Scientist: How does the starting design, a 64-residue minibinder, sit on its target, a VOC family protein from Rhodanobacteraceae?

Target: MNLLPYLYFNGRCEEALSFYASCLGGGVSVLELHRFAGSPMAKEAPADWSQKIMHASLGTEGRPLLLASDGMANAPSEPPRGFSLAYGASSAEEADRVFAALAEGGNIQMAIGETFFAARFGMLTDRYGVAWMVNCDR

Starting design: GEIKALLAFVKSKGATPDELKAFFKNMVKTQKENGNDAMLAAMLSDFKEEDYDLYEFTKEQIAQ

Co-folded model of the target and the binder:
């Protein structure tokens, strides 16, 4: 049993997942990547969308963590709203590294640091408009 | 909106008044460094409705 976020990147899915794999490290990689070209959805996509991502997954060692696609070509180019991805780091050093990497080209809402409830906590919106909380338990 | 939800979250972790102020002091510092006056105003507006002591503290932090 699992429950995973499914994100839409409106043409930037491949670049976004590559960015996340680089930021998170720890063996995180693109596990599956399927384009519209050659898929059952090919007839429903415009020709300039053929190489965009119909479905992909990001994860580690066969376990998916995040699902994503580019959606259909007529999707609005607006940042996602109403949620955050919560990244639980296993050390303060990992939390600091991952936070800094994700924040590149984005905006920091709360600088990562110690709080009364966590060894590290920080909040950011990345360059794709995805909101993150990075946390390391005490 | 989002600030009210964050305030509720931090309170749910059992924050003392001083811990609450320390948490949001860090956020004020970050938003001042960003030049995000809209976020600072939203924090003041939401805190004025939800927690007046935090509102007064936040005003002082913004003014510094």
């Amino acid at each position: 049993m699992n429950l995973l976020p499914y994100l839409y990147f409106n043409g930037r899915c491949e670049e976004a997942l590559s960015f996340y794999a680089s930021c998170l490290g720890g063996g995180v990689s693109v596990l599956e990547l399927h384009r519209f070209a050659g898929s059952p959805m090919a007839k429903e996509a415009p020709a300039d969308w053929s190489q965009k991502i119909m479905h992909a997954s990001l994860g580690t060692e066969g376990r998916p963590l995040l699902l994503a696609s580019d959606g259909m070509a007529n999707a609005p180019s607006e940042p996602p709203r109403g949620f955050s991805l919560a990244y639980g780091a296993s050390s303060a050093e990992e939390a600091d590294r991952v936070f800094a990497a994700l924040a590149e080209g984005g905006n920091i809402q709360m600088a990562i640091g110690e709080t009364f409830f966590a060894a590290r906590f920080g909040m950011l919106t990345d360059r794709y408009g995805v909101a993150w909380m990075v946390n390391c338990d005490r | 909106g989002e600030i009210k939800a964050l305030l509720a979250f931090v309170k749910s972790k059992g924050a003392t008044p001083d811990e609450l102020k320390a948490f949001f002091k860090n956020m004020v510092k970050t938003q001042k460094e960003n030049g995000n006056d809209a976020m600072l105003a939203a924090m003041l507006s939401d805190f004025k409705e939800e927690d007046y002591d935090l509102y007064e503290f936040t005003k002082e932090q913004i003014a510094q």

Colleague: All structures and outcomes here are computed predictions, not measurements. Two binder helices and their connecting loop lie against target strand residues I108, Q109, M110, F121 and M123, and the target loop from A111 to F117.

On the binder's first helix, L6 meets target M123, and F9 meets target F117 and F121. Binder V10, K13, A15 and E19 gather around target F116. On the second helix, F23 rests against target M110, T115, F117 and F121, while binder N26, T30, Q31 and N34 hydrogen-bond to the target's backbone. This is our template until a mutant betters it.

Scientist: What does L6A/N34I do?

Colleague: It is predicted to destabilize the complex greatly, and no reliable pose emerges. Alanine would shorten the first helix's reach toward target M123, and isoleucine lacks the amide that suits N34 to bonding with the backbone of target I108. Either loss could be responsible.

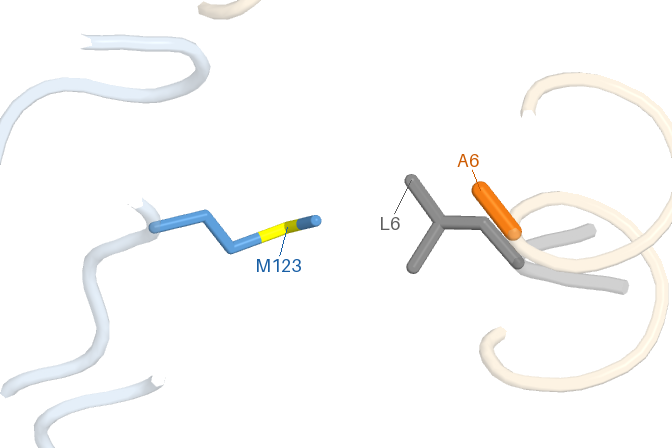
Binder change L6A is shown beside target M123, with the old side chain gray, the new one orange and the target blue. Only one of the repeated predictions is pictured each time, with dashes for its possible hydrogen bonds; some don't hold up in repeat predictions, and the text doesn't count them.

Scientist: And G14E, in the binder's loop?

Colleague: The prediction is essentially unchanged. Glycine only grazes target F116, and glutamate finds no lasting partner, so the added side chain seems to contribute little. The template keeps G14.

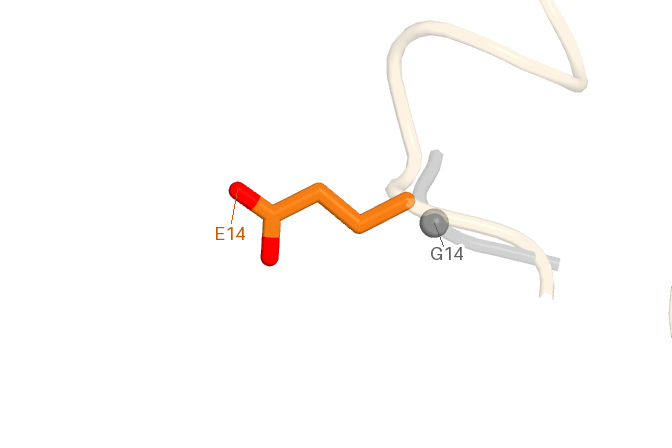
Binder change G14E is shown, with no target residue near enough to draw.

Scientist: What about N26R, on the second helix?

Colleague: The modelled interface improves. Asparagine lies against target M110 and hydrogen-bonds to the backbone of target A111. Arginine keeps both contacts, adds packing against target G113, and bonds to the backbone of target G113, E114 and F121. Its length and its guanidinium group, a generous hydrogen-bond donor, probably let it reach carbonyls that asparagine cannot. N26R joins the template.

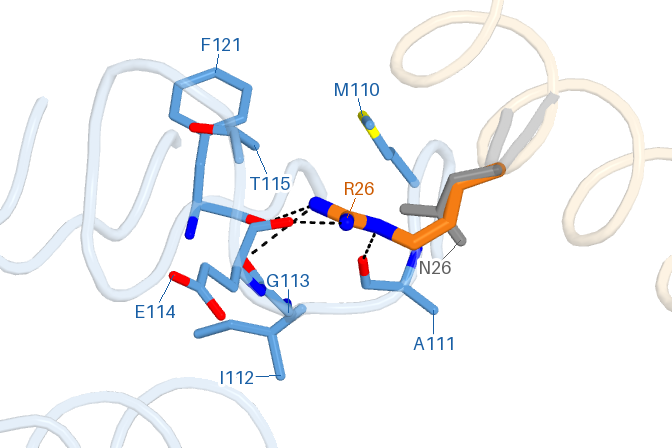
Binder change N26R is shown with target M110 through T115 and F121.

Scientist: How does F9M/Q31E compare with that template?

Colleague: It comes out behind in the prediction. Where F9 sits against target F117 and F121, methionine merely brushes F121. Glutamate at 31 still touches target Q109 but loses the bond to its backbone, plausibly because a carboxylate cannot donate a hydrogen bond as an amide can. Both changes may contribute.

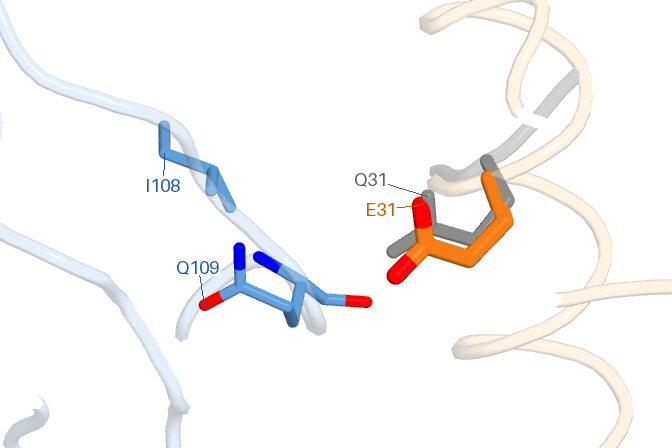
Binder change Q31E is shown with target I108 and Q109.

Scientist: Suppose the first helix carries L6F/K13V.

Colleague: That is a large predicted loss, with no dependable placement of the binder. Lysine's long hydrocarbon stem lies against target F116 and F117, which valine may be too short to reach. Phenylalanine may also fit target M123 less well than leucine, but the effects cannot be separated.

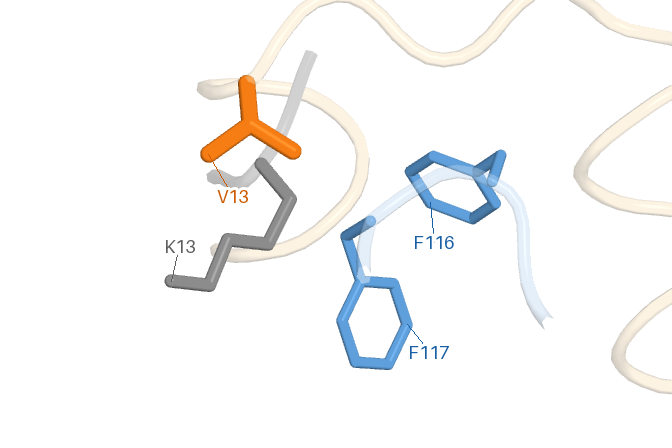
Binder change K13V is shown with target F116 and F117.

Scientist: What happens with L6Q/F23D?

Colleague: The modelled interface deteriorates severely, leaving the pose uncertain. Binder F23 normally nestles among target M110, T115, F117 and F121. Aspartate would remove the ring and put a charge in that largely oily patch, which is usually costly. Glutamine would also bring a polar group to target M123.

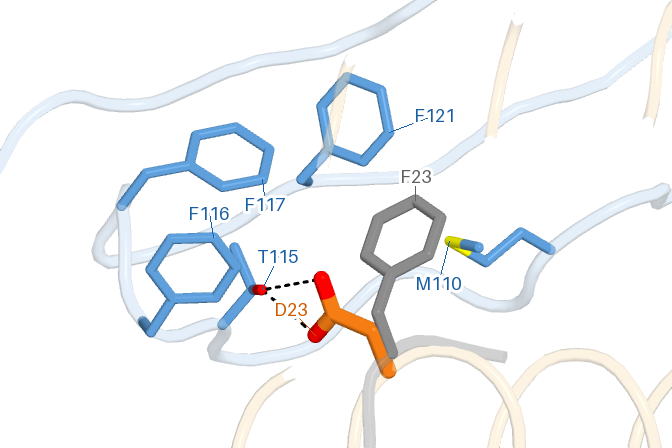
Binder change F23D is shown with target M110, T115, F116, F117 and F121.

Scientist: And E19M/T30E, both on the second helix?

Colleague: This mutant is predicted to bind more weakly. Methionine preserves the contact with target F116. But T30 fits against target I108, Q109 and M110 and bonds to the A111 backbone, whereas glutamate retains only I108. Binder R26 also loses its hold on target G113 and its bond to target F121. The larger, charged residue at 30 may be disturbing its neighbour's network, though E19M could share the blame.

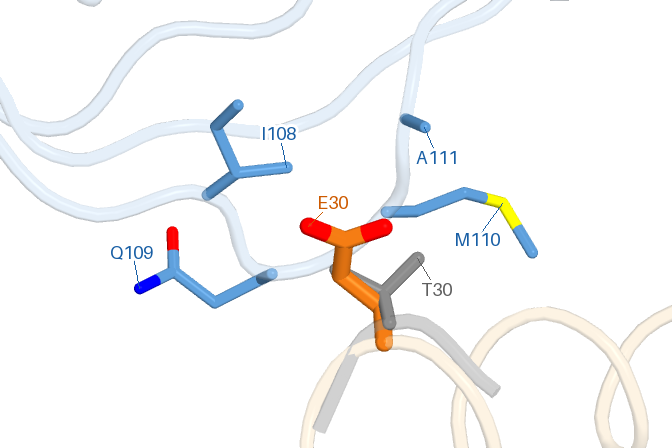
Binder change T30E is shown with target I108 through A111.

Scientist: Where does F9E/E19W land?

Colleague: Far behind in the prediction, without a trustworthy pose. Glutamate would replace a ring with a charge beside target F117 and F121, a likely mismatch. Tryptophan would add bulk beside target F116, with an effect this pair cannot isolate.

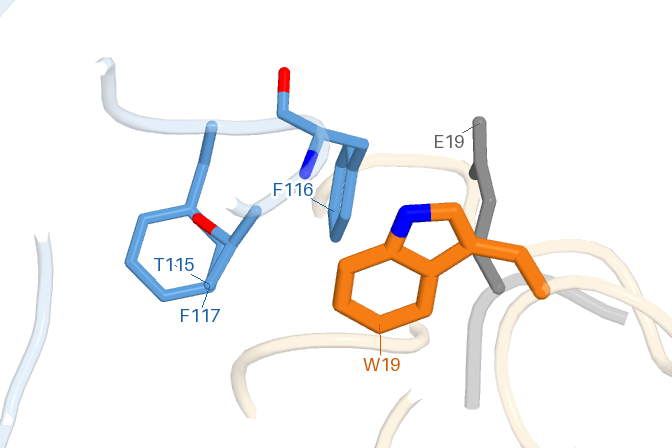
Binder change E19W is shown with target T115, F116 and F117.

Scientist: What if the pair is E19W/R26H?

Colleague: It is predicted to destabilize the complex heavily, and the binder's position is unresolved. Histidine is probably too short to reproduce arginine's bonds along the target loop. Tryptophan at 19 again accompanies another change, so its own cost remains unknown.

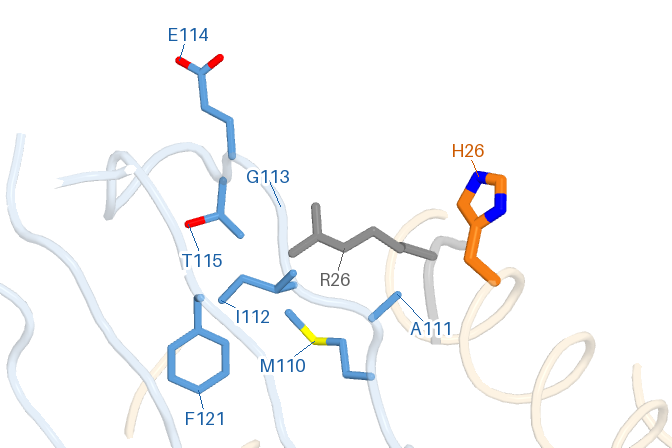
Binder change R26H is shown with target M110 through T115 and F121.

Scientist: How about L6W/A15S?

Colleague: A predicted loss. Tryptophan still meets target M123, serine in the binder's loop still meets target F116, and binder M27 even gains contact with target M110. The contacts do not explain this result.

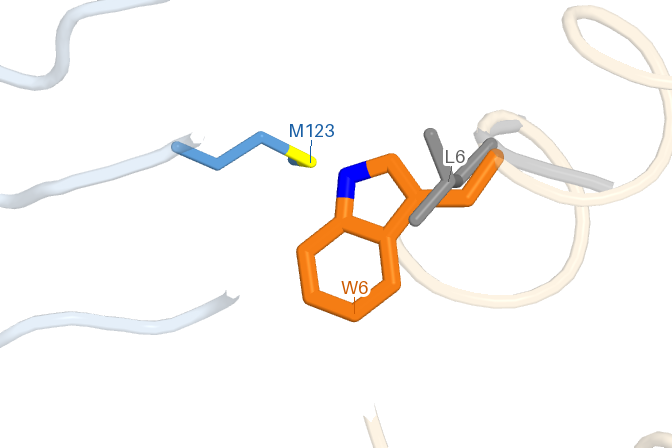
Binder change L6W is shown with target M123.

Scientist: What comes of E19F/Q31H?

Colleague: It is predicted to bind far more weakly, and no pose is secure enough to read. A rigid ring at 19 might crowd target F116, or histidine might alter the backbone bond to target Q109, but both are conjectures.

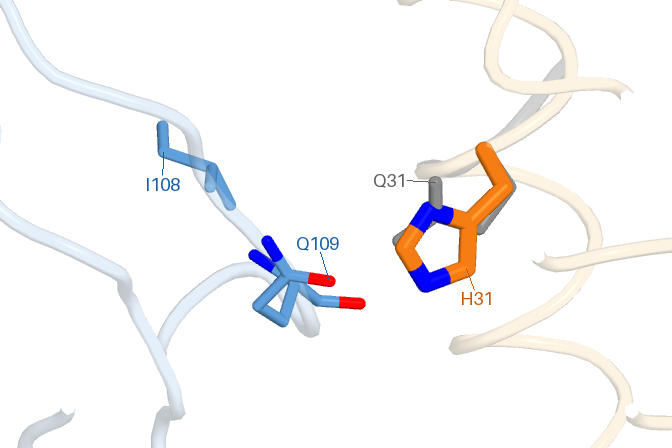
Binder change Q31H is shown with target I108 and Q109.

Scientist: And L6M alone?

Colleague: It comes out behind in the prediction. Both side chains touch target M123, so no lost contact accounts for it. Methionine is unbranched and more flexible than leucine, which suggests that shape matters here as well as hydrophobicity.

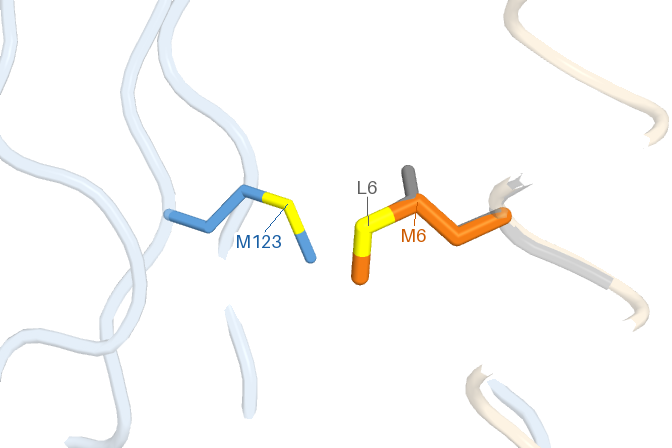
Binder change L6M is shown with target M123.

Scientist: What does F9Y/V10G do on that helix?

Colleague: The modelled interface deteriorates sharply, with no convincing pose. Glycine removes the side chain that meets target F116 and tends to loosen helices. Tyrosine keeps a ring for target F117 and F121, but its hydroxyl may be hard to accommodate. Either could matter.

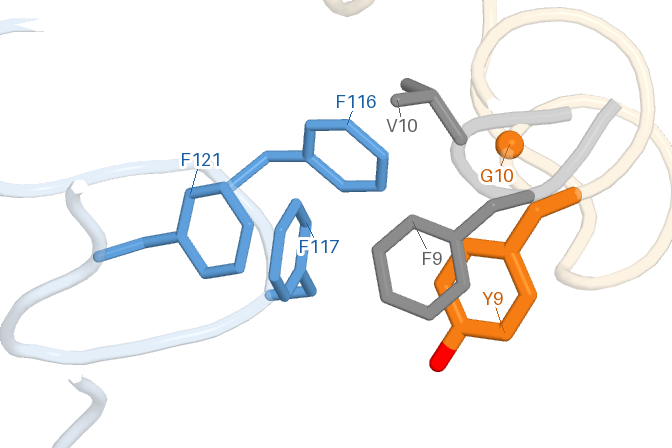
Binder changes F9Y/V10G are laid onto the template's pose beside target F116, F117 and F121.

Scientist: How does R26L/Q31H fare?

Colleague: It brings a large predicted loss. Histidine keeps glutamine's packing and backbone bond with target Q109. Leucine keeps only target M110, giving up arginine's packing on target G113 and all its backbone bonds. That points toward R26L, since leucine's side chain cannot hydrogen-bond, although the change is not isolated.

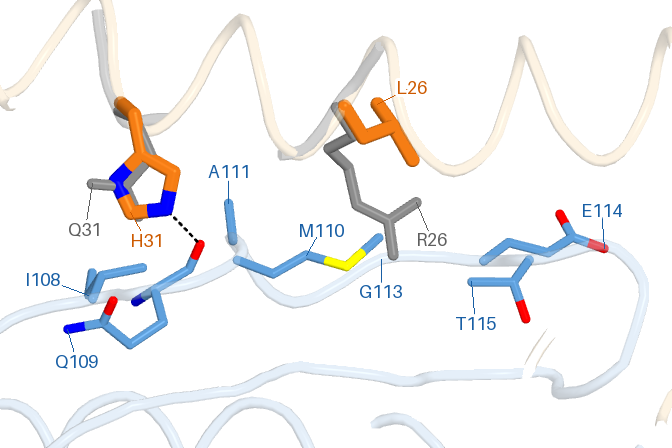
Binder changes R26L/Q31H are shown with target I108 through A111 and G113 through T115.

Scientist: And A15P/E19D?

Colleague: This pair is predicted to stabilize the complex. Both positions touch target F116 before and after, so the contacts offer no clear reason. Proline may stiffen the binder's loop, and the shorter aspartate may fit better beside the ring. Both changes join N26R in the template.

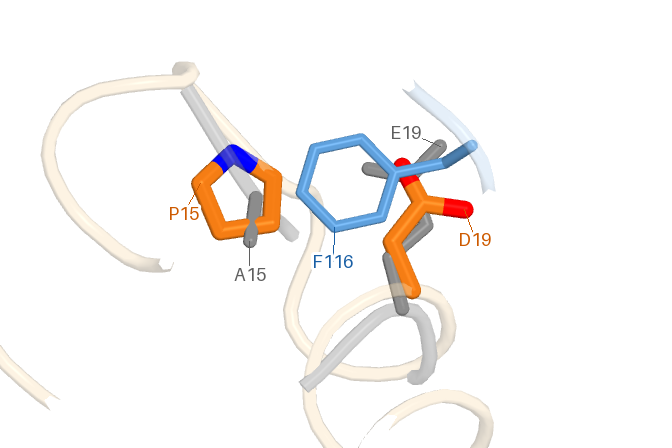
Binder changes A15P/E19D are shown with target F116.

Scientist: What about L6I/M27I?

Colleague: A predicted gain, and both enter the template. Isoleucine at 6 maintains contact with target M123. On the second helix, M27 only skims target Q109 and M110, whereas I27 settles against M110. A compact, branched side chain may fit there more snugly, but neither change can take sole credit.

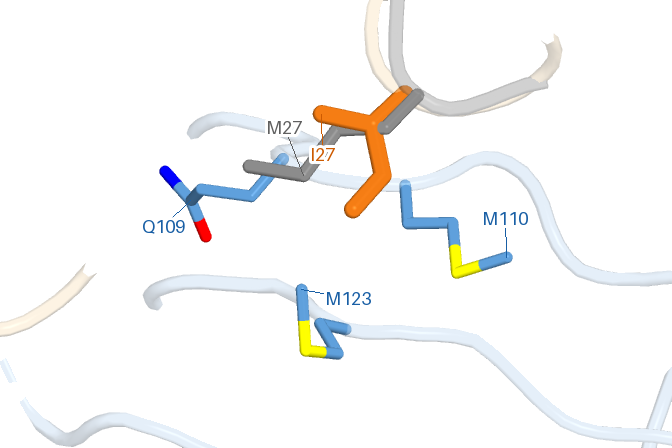
Binder change M27I is shown with target Q109, M110 and M123.

Scientist: Which design is best overall?

Colleague: The one carrying L6I/A15P/E19D/N26R/M27I. It comes out far ahead of the start in the prediction, with a confidently modelled interface.

Its sequence: GEIKAILAFVKSKGPTPDDLKAFFKRIVKTQKENGNDAMLAAMLSDFKEEDYDLYEFTKEQIAQ

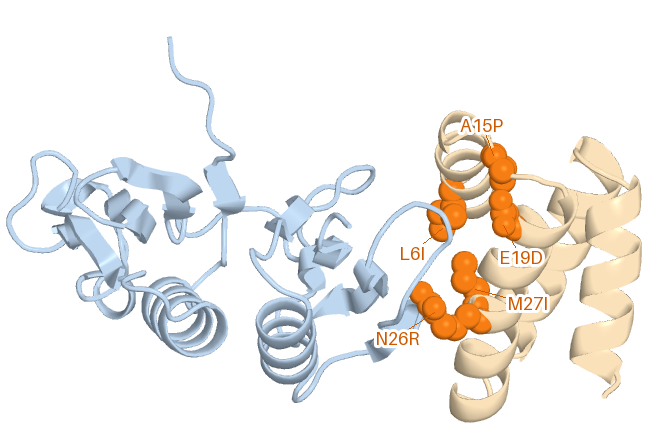
The whole final complex is shown with the target pale blue, the binder pale orange and the side chains that differ from the start as orange spheres.

Scientist: So what does this target want from a binder?

Colleague: The predictions favor hydrophobic packing together with hydrogen bonds to the target's backbone. The clearest preference is arginine at binder position 26, reaching target A111, G113, E114 and F121. Nearby, the binder's small, polar T30 and the amides Q31 and N34 bond to target A111, Q109 and I108, respectively.

For packing, the favored binder keeps phenylalanines at 9 and 23 against target F117 and F121, and surrounds target F116 with V10, the stem of K13, P15 and D19. Branched hydrophobic residues at 6 and 27 meet target M123 and M110.

The predictions disfavor methionine at binder position 6. Less certainly, because the evidence comes from paired changes, they argue against charges at 9, 23 or 30, large rings at 19, trimming the side chains at 10 or 13, and giving up the backbone bonds made by 26, 31 and 34.